# A minibinder for alpha-1,4 glucan phosphorylase

The target is an animal alpha-1,4 glucan phosphorylase, and the sequence shown may cover only part of the enzyme. Its site combines an N-terminal strand with neighbouring helices that carry nonpolar and charged side chains. The 67-residue binder meets it with two helices and a short strand.

Target sequence: MQVAIQLNDTHPALAIPELMRILVDVERVDWDKAWEVTRKTCAYTNHTVLPEALERWPVPMFEKLLPRHLEIIYALNQQHLDRVAALFPGDVDRLRRMSVIEEGDCKRINMAHLCVIGSHAVNGVARIHSEIVKQSVFKDFYELEPEKFQNKTNGITPRRWLLLCNPGLADTIVEVRWHLRAQRLQVPCSWDARRGRAGLGSRSAAPVAGARAER

Starting binder: SVEEMIEFYKKLVQRMFDSFVRISGENLYKVAQEYGDDEFTLDDALQIFHDFFSMFFADVEVVEENN

Here is the predicted structure of the unmutated complex.
């Protein structure tokens, strides 16, 4: 019997590098022990299988706001990819697919990959969803650690199966979730450029003495 | 005990939330100071990230695993 911190979707994925930061930087726990504890502590529930709906945070935004967490994520990704390379020598496409750091016009953090490597258990919201996860989105991760992928549902109803097989309805549901996530992820970026110069100058003209004392 | 572990992890989750708000807020405040925005306060930055991370940490649960 074990107690876990359950990550419902990728929204709280940052719990993984934060637990590492607390254990390593504050509590001075050895890196390998801290990683063992982190993985044993966290569990991940995946809610969508569409690749375009998965959270990807821009590295430049992350570097400005959470530089130490970014360093930790890079270190975790390197040790993860070193393990993959040892188990699948020469498979450079697998390294690219499994990386937490995605290349492109700018580097992005794949929050779902971070949740998978940092959790001892990964499940979908239904049995058929969990099977799709193992065969598509996280196939490479399933091949690496099959015991991590668990089925937490008691089966699937015909109505739920229709949602998984109806691309028009599934796309609509995923788009709504993606827009809500994109709004959440973009708030810090918009605050850096627009609110710091134009919008926030009118909200507080004088310092708050109590706020300064709380530092 | 399981109850003691649940309470420990709940306190850890709260500590993680508080750390994210503080770290992100202080760094945003530093960026605003580098741009010369004298009206943007640290409390403004902390409130932004308090609201932001409250939404994310609503999706964290401390659970017992019965397997």
């Amino acid at each position: 019997m074990q107690v876990a911190i359950q990550l419902n979707d990728t929204h709280p994925a940052l719990a993984i590098p934060e637990l590492m930061r607390i254990l390593v930087d504050v509590e001075r726990v050895d890196w390998d022990k801290a990683w063992e504890v982190t993985r044993k502590t966290c569990a991940y529930t995946n809610h969508t299988v569409l690749p375009e709906a998965l959270e990807r945070w821009p590295v430049p935004m992350f570097e400005k706001l959470l530089p130490r967490h970014l360093e930790i994520i890079y270190a975790l990704n390197q040790q993860h990819l070193d393990r993959v390379a040892a188990l699948f020598p020469g498979d450079v496409d697998r390294l690219r697919r499994m990386s937490v750091i995605e290349e492109g016009d700018c580097k992005r953090i794949n929050m779902a990959h971070l949740c998978v490597i940092g959790s001892h258990a990964v499940n979908g919201v239904a049995r058929i969803h969990s099977e799709i996860v193992k065969q598509s989105v996280f196939k490479d991760f399933y091949e690496l650690e099959p015991e991590k992928f668990q089925n937490k549902t008691n089966g699937i109803t015909p109505r739920r199966w229709l949602l998984l097989c109806n691309p028009g309805l599934a796309d609509t549901i995923v788009e709504v979730r993606w827009h809500l996530r994109a709004q959440r992820l973009q708030v810090p970026c918009s605050w850096d450029a627009r609110r710091g110069r134009a919008g926030l100058g009118s909200r507080s003209a004088a310092p708050v003495a109590g706020a300064r004392a709380e530092r | 005990s399981v109850e003691e572990m649940i309470e420990f992890y709940k306190k850890l989750v709260q500590r993680m939330f508080d750390s994210f708000v503080r770290i992100s807020g202080e760094n945003l405040y530093k960026v605003a100071q580098e741009y010369g925005d004298d009206e943007f306060t640290l409390d403004d930055a902390l409130q932004i990230f308090h609201d932001f991370f409250s939404m994310f940490f609503a999706d964290v649960e401390v659970v017992e695993e019965n397997n």

Each structure and binding outcome here is computed by a model, and none is measured. Every variant is made from the reference, the best design so far, and compared with it. Swaps are always in the binder.

## The two binder helices

What does F20L/I48E do to the starting design?

Prediction: Predicted affinity is much higher, and this variant becomes the reference. In helix 1, the smaller Leu20 keeps the phenylalanine's contacts with target Glu18 and His69 but gives up Leu14 and Leu66. In helix 2, Ile48 has no regular partner, whereas Glu48 forms a salt bridge with target Arg181. The binder repositions, bringing its Ile23 against target Arg21 and its Phe57 against target Ala15. Both charge pairing and an easier fit may contribute.

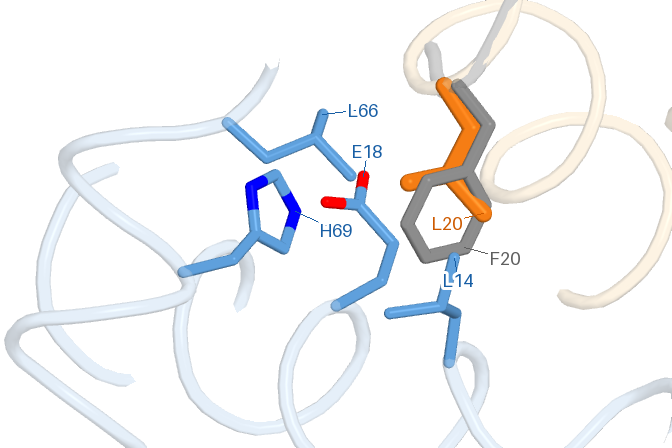
F20L near target Leu14, Glu18, Leu66 and His69 (blue), with the old side chain (gray) overlaid on the pose of the new one (orange). Here and below, any dashes link polar atoms that lie close in one sampled model; the text goes by what most predictions agree on, which may be fewer bonds.

How does F56L/E64D fare?

Prediction: It comes out ahead in the prediction, and both swaps carry forward. Leu56 in helix 2 still lies against target His11 and Trp57, though it lacks the phenylalanine's contact with Val174. On the binder's strand, either acid at position 64 only grazes target Gln2. These contacts do not explain the gain.

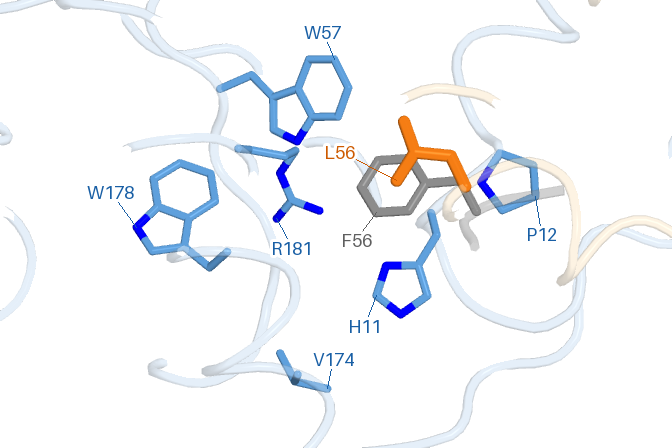
F56L among target His11, Pro12, Trp57 and Val174.

What follows from Y35I/F57N?

Prediction: Predicted affinity is lower, so the reference stays. Phe57 in helix 2 rests on target Pro12 and Ala15, while polar Asn57 engages neither, and binder Leu56 also leaves target Trp57. In helix 1, Ile35 brushes target Arg184, where Tyr35 has no lasting contact. Lost nonpolar packing is the likelier cause, although the swaps are not separated.

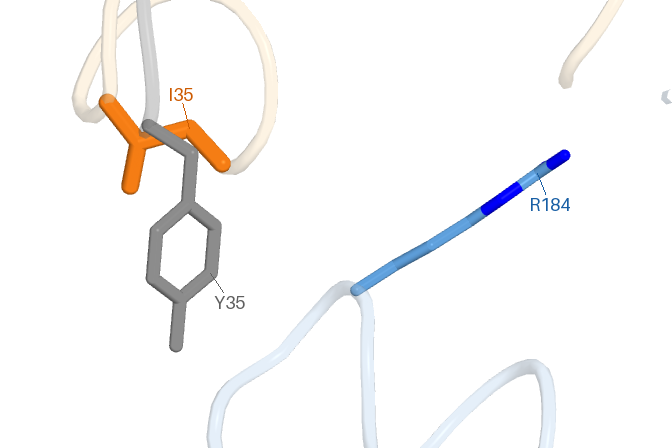
Y35I near target Arg184, with the old binder overlaid on the new pose.

Where does N27W/T41D land?

Prediction: It comes out far behind in the prediction. Asn27 in helix 1 touches target Leu65 and hydrogen-bonds to its backbone. Trp27 bonds instead to the backbone of target Lys64, and the binder shifts, costing its Phe53, Leu56 and Phe57 some packing. Binder loop position 41 has no regular partner before or after, which suggests that the bulky indole disturbs the fit.

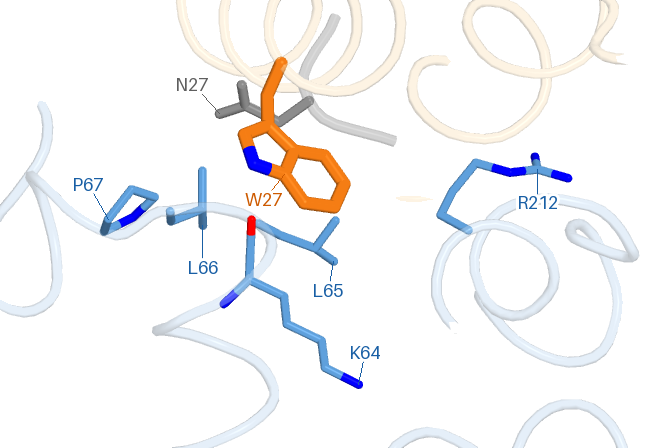
N27W beside target Lys64, Leu65, Leu66 and Pro67.

## Around the target's N-terminal strand

Does Y9I/S19Q change the picture?

Prediction: Predicted affinity is about the same, and the reference is kept. In helix 1, Ile9 retains the tyrosine's contacts with target Val3 and Ile5 but not Thr41. Ser19 hydrogen-bonds to target Glu18, whereas Gln19 only skims target Glu18 and Arg21. With the binder slightly or wholly resettled, the lost contacts appear dispensable, unless opposing effects cancel.

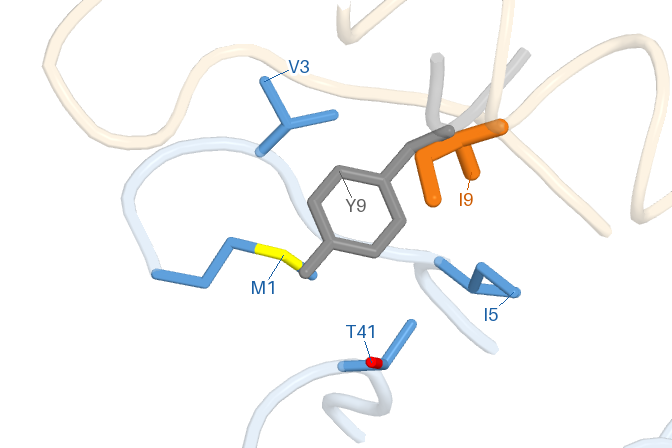
Y9I with target Met1, Val3, Ile5 and Thr41.

What is the effect of V63I/E65A?

Prediction: This variant comes out behind in the prediction. On the strand, Ile63 makes the same contacts as valine with target Ala4 and Gln6. Just beyond it, Ala65 keeps the backbone bond to target Gln2 but loses the glutamate's hydrogen bond to target His120 and its contact with Ala4. Shortening that side chain is the more plausible cost.

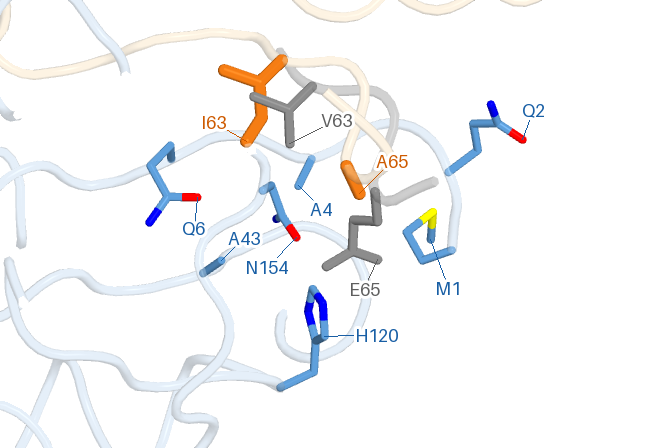
V63I/E65A alongside target Gln2, Ala4, Gln6 and His120.

How does F57T/D64H compare?

Prediction: Predicted affinity is much lower. His64, like aspartate, hardly reaches target Gln2. Thr57 abandons the ring's contacts with target Pro12 and Ala15, and binder Asp59 and Glu61 lose hydrogen bonding to target Asn8. Both variants with a small polar residue at position 57 fall behind, pointing to a need for nonpolar bulk, though each carries a second swap.

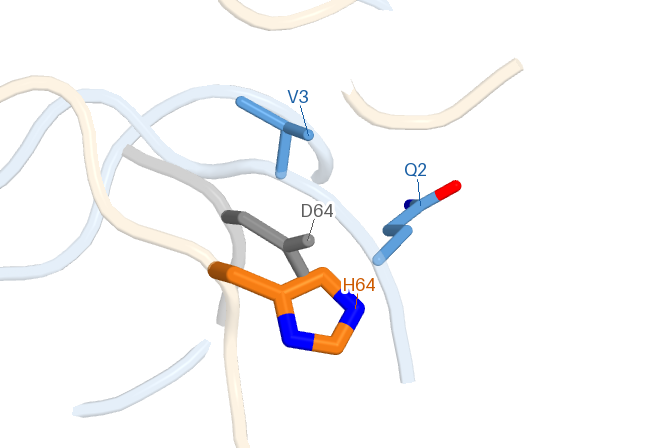
D64H next to target Gln2 and Val3.

## The helical face and the binder's tail

What happens with I23F/N27W?

Prediction: The pair comes out far behind in the prediction. In helix 1, Phe23 keeps the isoleucine's contact with target Arg21 and adds His69. Trp27 lies against target Lys64 and Leu65 without the asparagine's hydrogen bond, and the pose moves. The added aromatic surface apparently cannot make up for that disruption.

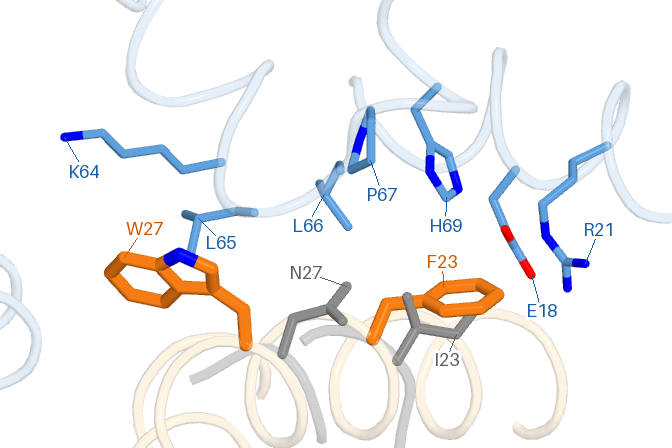
I23F/N27W with target Arg21, Lys64, Leu65 and His69.

What does N67H do?

Prediction: Predicted affinity is essentially unchanged, and the swap is not kept. This is the binder's C-terminal residue, and neither asparagine nor histidine settles against the target, so the interface probably has little to distinguish them by.

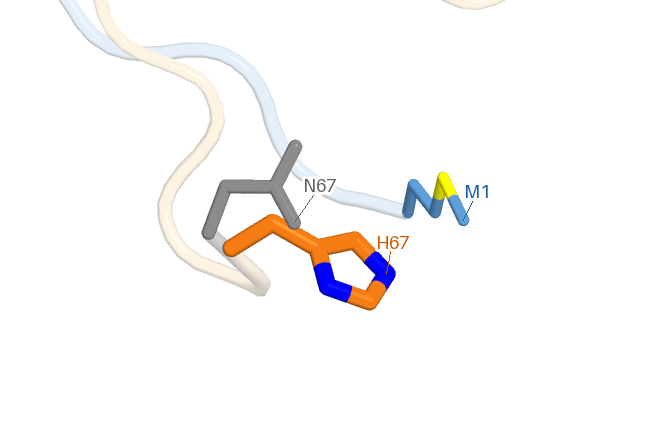
N67H and target Met1, with the old binder overlaid on the new pose.

How does M16Y/F52G fare?

Prediction: Its predicted affinity is much lower. Met16 in helix 1 nestles among target Ala15, Glu18 and Leu19, and tyrosine there also reaches Ile22. In helix 2, Gly52 removes the ring that meets target Trp57. The binder shifts, and its Leu56 loses that tryptophan too. Lost aromatic packing, glycine's tendency to loosen helices and crowding by the tyrosine are all possible causes.

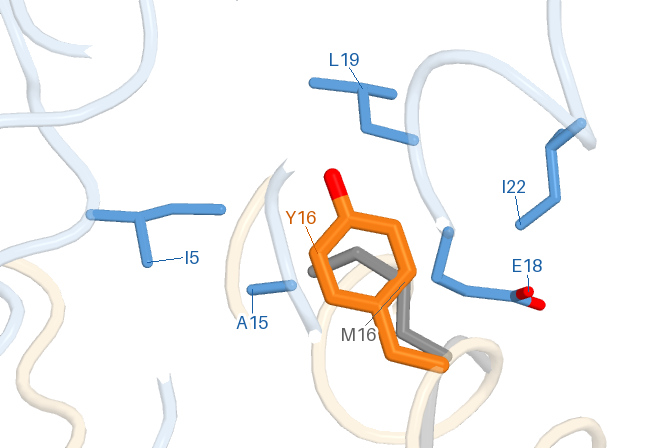
M16Y among target Ala15, Glu18, Leu19 and Ile22.

Where does N27Y land?

Prediction: It comes out behind in the prediction. Tyr27 touches target Lys64 and Leu65 but forfeits the hydrogen bond to the Leu65 backbone. This swap isolates position 27. Together with the tryptophan variants, it suggests that a compact amide suits this stretch of backbone better than a large ring.

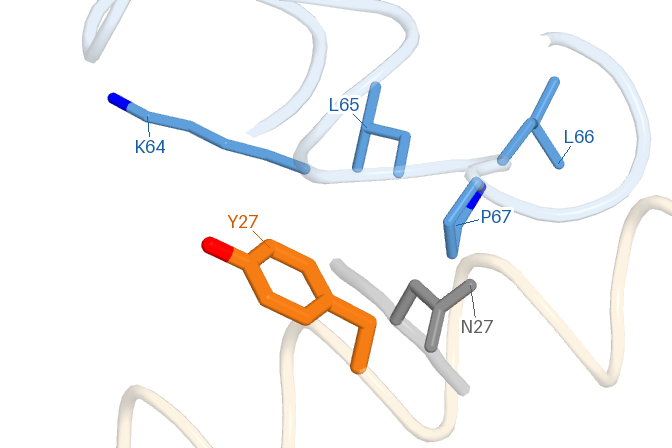
N27Y beside target Lys64, Leu65, Leu66 and Pro67.

## Nonpolar patches and their charged neighbours

What follows from V13M/E48M?

Prediction: Predicted affinity is lower. Position 13 in helix 1 contacts target Ile5 with either side chain. Binder Glu48, paired in this comparison with target Arg184, gives way to a neutral methionine that merely brushes it. The pose changes, and binder Asp59 and Glu61 lose hydrogen bonds to target Asn8. The missing salt bridge is a reasonable explanation, but the longer Met13 could also matter.

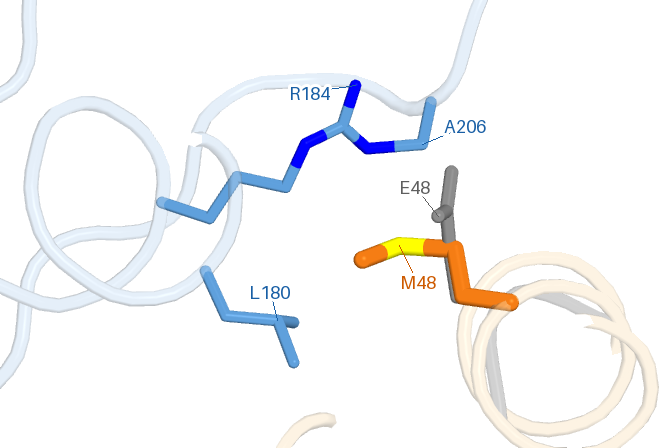
E48M near target Leu180, Arg184 and Ala206, with the old binder overlaid on the new pose.

What is the effect of L12V?

Prediction: It draws level in the prediction, and the reference stands. Leu12 in helix 1 leans on target Leu19, while the shorter valine only grazes target Ile5 and Leu19. The binder shifts, perhaps enough to accommodate the smaller nonpolar group.

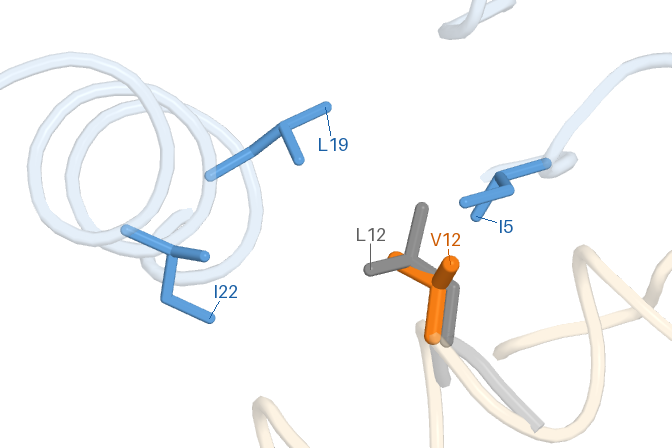
L12V with target Ile5, Leu19 and Ile22.

How does F49Q compare?

Prediction: Predicted affinity is higher, making this the new reference. Phe49 in helix 2 presses against target Leu65, which Gln49 scarcely reaches. Meanwhile binder Ser24 gains contact with target Leu66. Replacing the rigid ring with a flexible polar chain may let helix 1 settle against this patch.

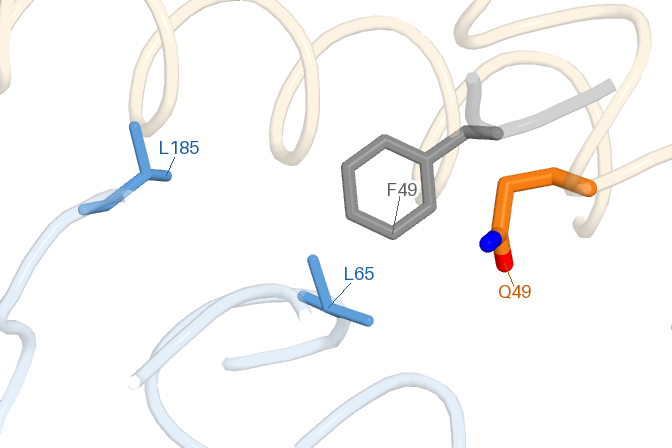
F49Q near target Leu65 and Leu185.

What happens with R15K/Y35F?

Prediction: Predicted affinity stays about the same, and neither swap is kept. In helix 1, Lys15 preserves the arginine's packing with target Ile22 but not its salt bridge to target Glu27. Tyr35 touches target Leu185 in the current reference, and Phe35 adds target Gln186. The changes may be minor or may offset each other.

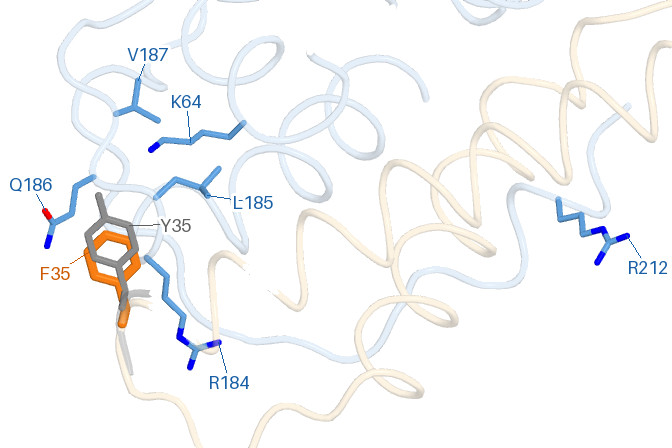
Y35F with target Arg184, Leu185 and Gln186.

## The whole interface

The best design carries F20L/I48E/F49Q/F56L/E64D. Its predicted affinity is much higher than that of the start, and its interface is modelled with confidence.

Final binder: SVEEMIEFYKKLVQRMFDSLVRISGENLYKVAQEYGDDEFTLDDALQEQHDFFSMLFADVEVVDENN

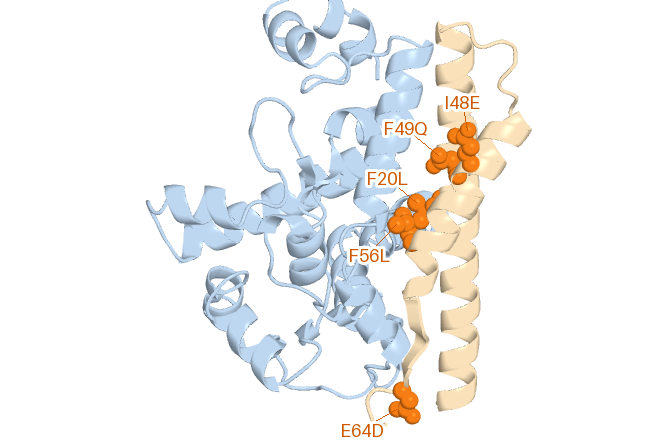
The final complex, with the target pale blue, the binder pale orange and side chains that differ from the start as orange spheres.

The predictions favor a binder whose residues 59, 61, 63 and 65 pair backbone to backbone with the target's N-terminal segment, with Glu65 also reaching target His120. Largely nonpolar side chains at binder positions 9, 12, 13 and 16 cover target Val3, Ile5 and Leu19, with some freedom of size at 9 and 12. In helix 2, they favor Phe52 and Leu56 against target Trp57, Phe57 against target Pro12 and Ala15, and an acid at 48 facing target Arg181 or Arg184. Most of these preferences, like leucine at binder position 20, are inferred from paired swaps.

Single swaps give the clearest guidance, both near target Leu65: the predictions favor asparagine over tyrosine at binder position 27 and glutamine over phenylalanine at 49. They argue against large rings at these positions and, less directly, against small polar residues at 57, glycine at 52 and removing the acids at 48 and 65.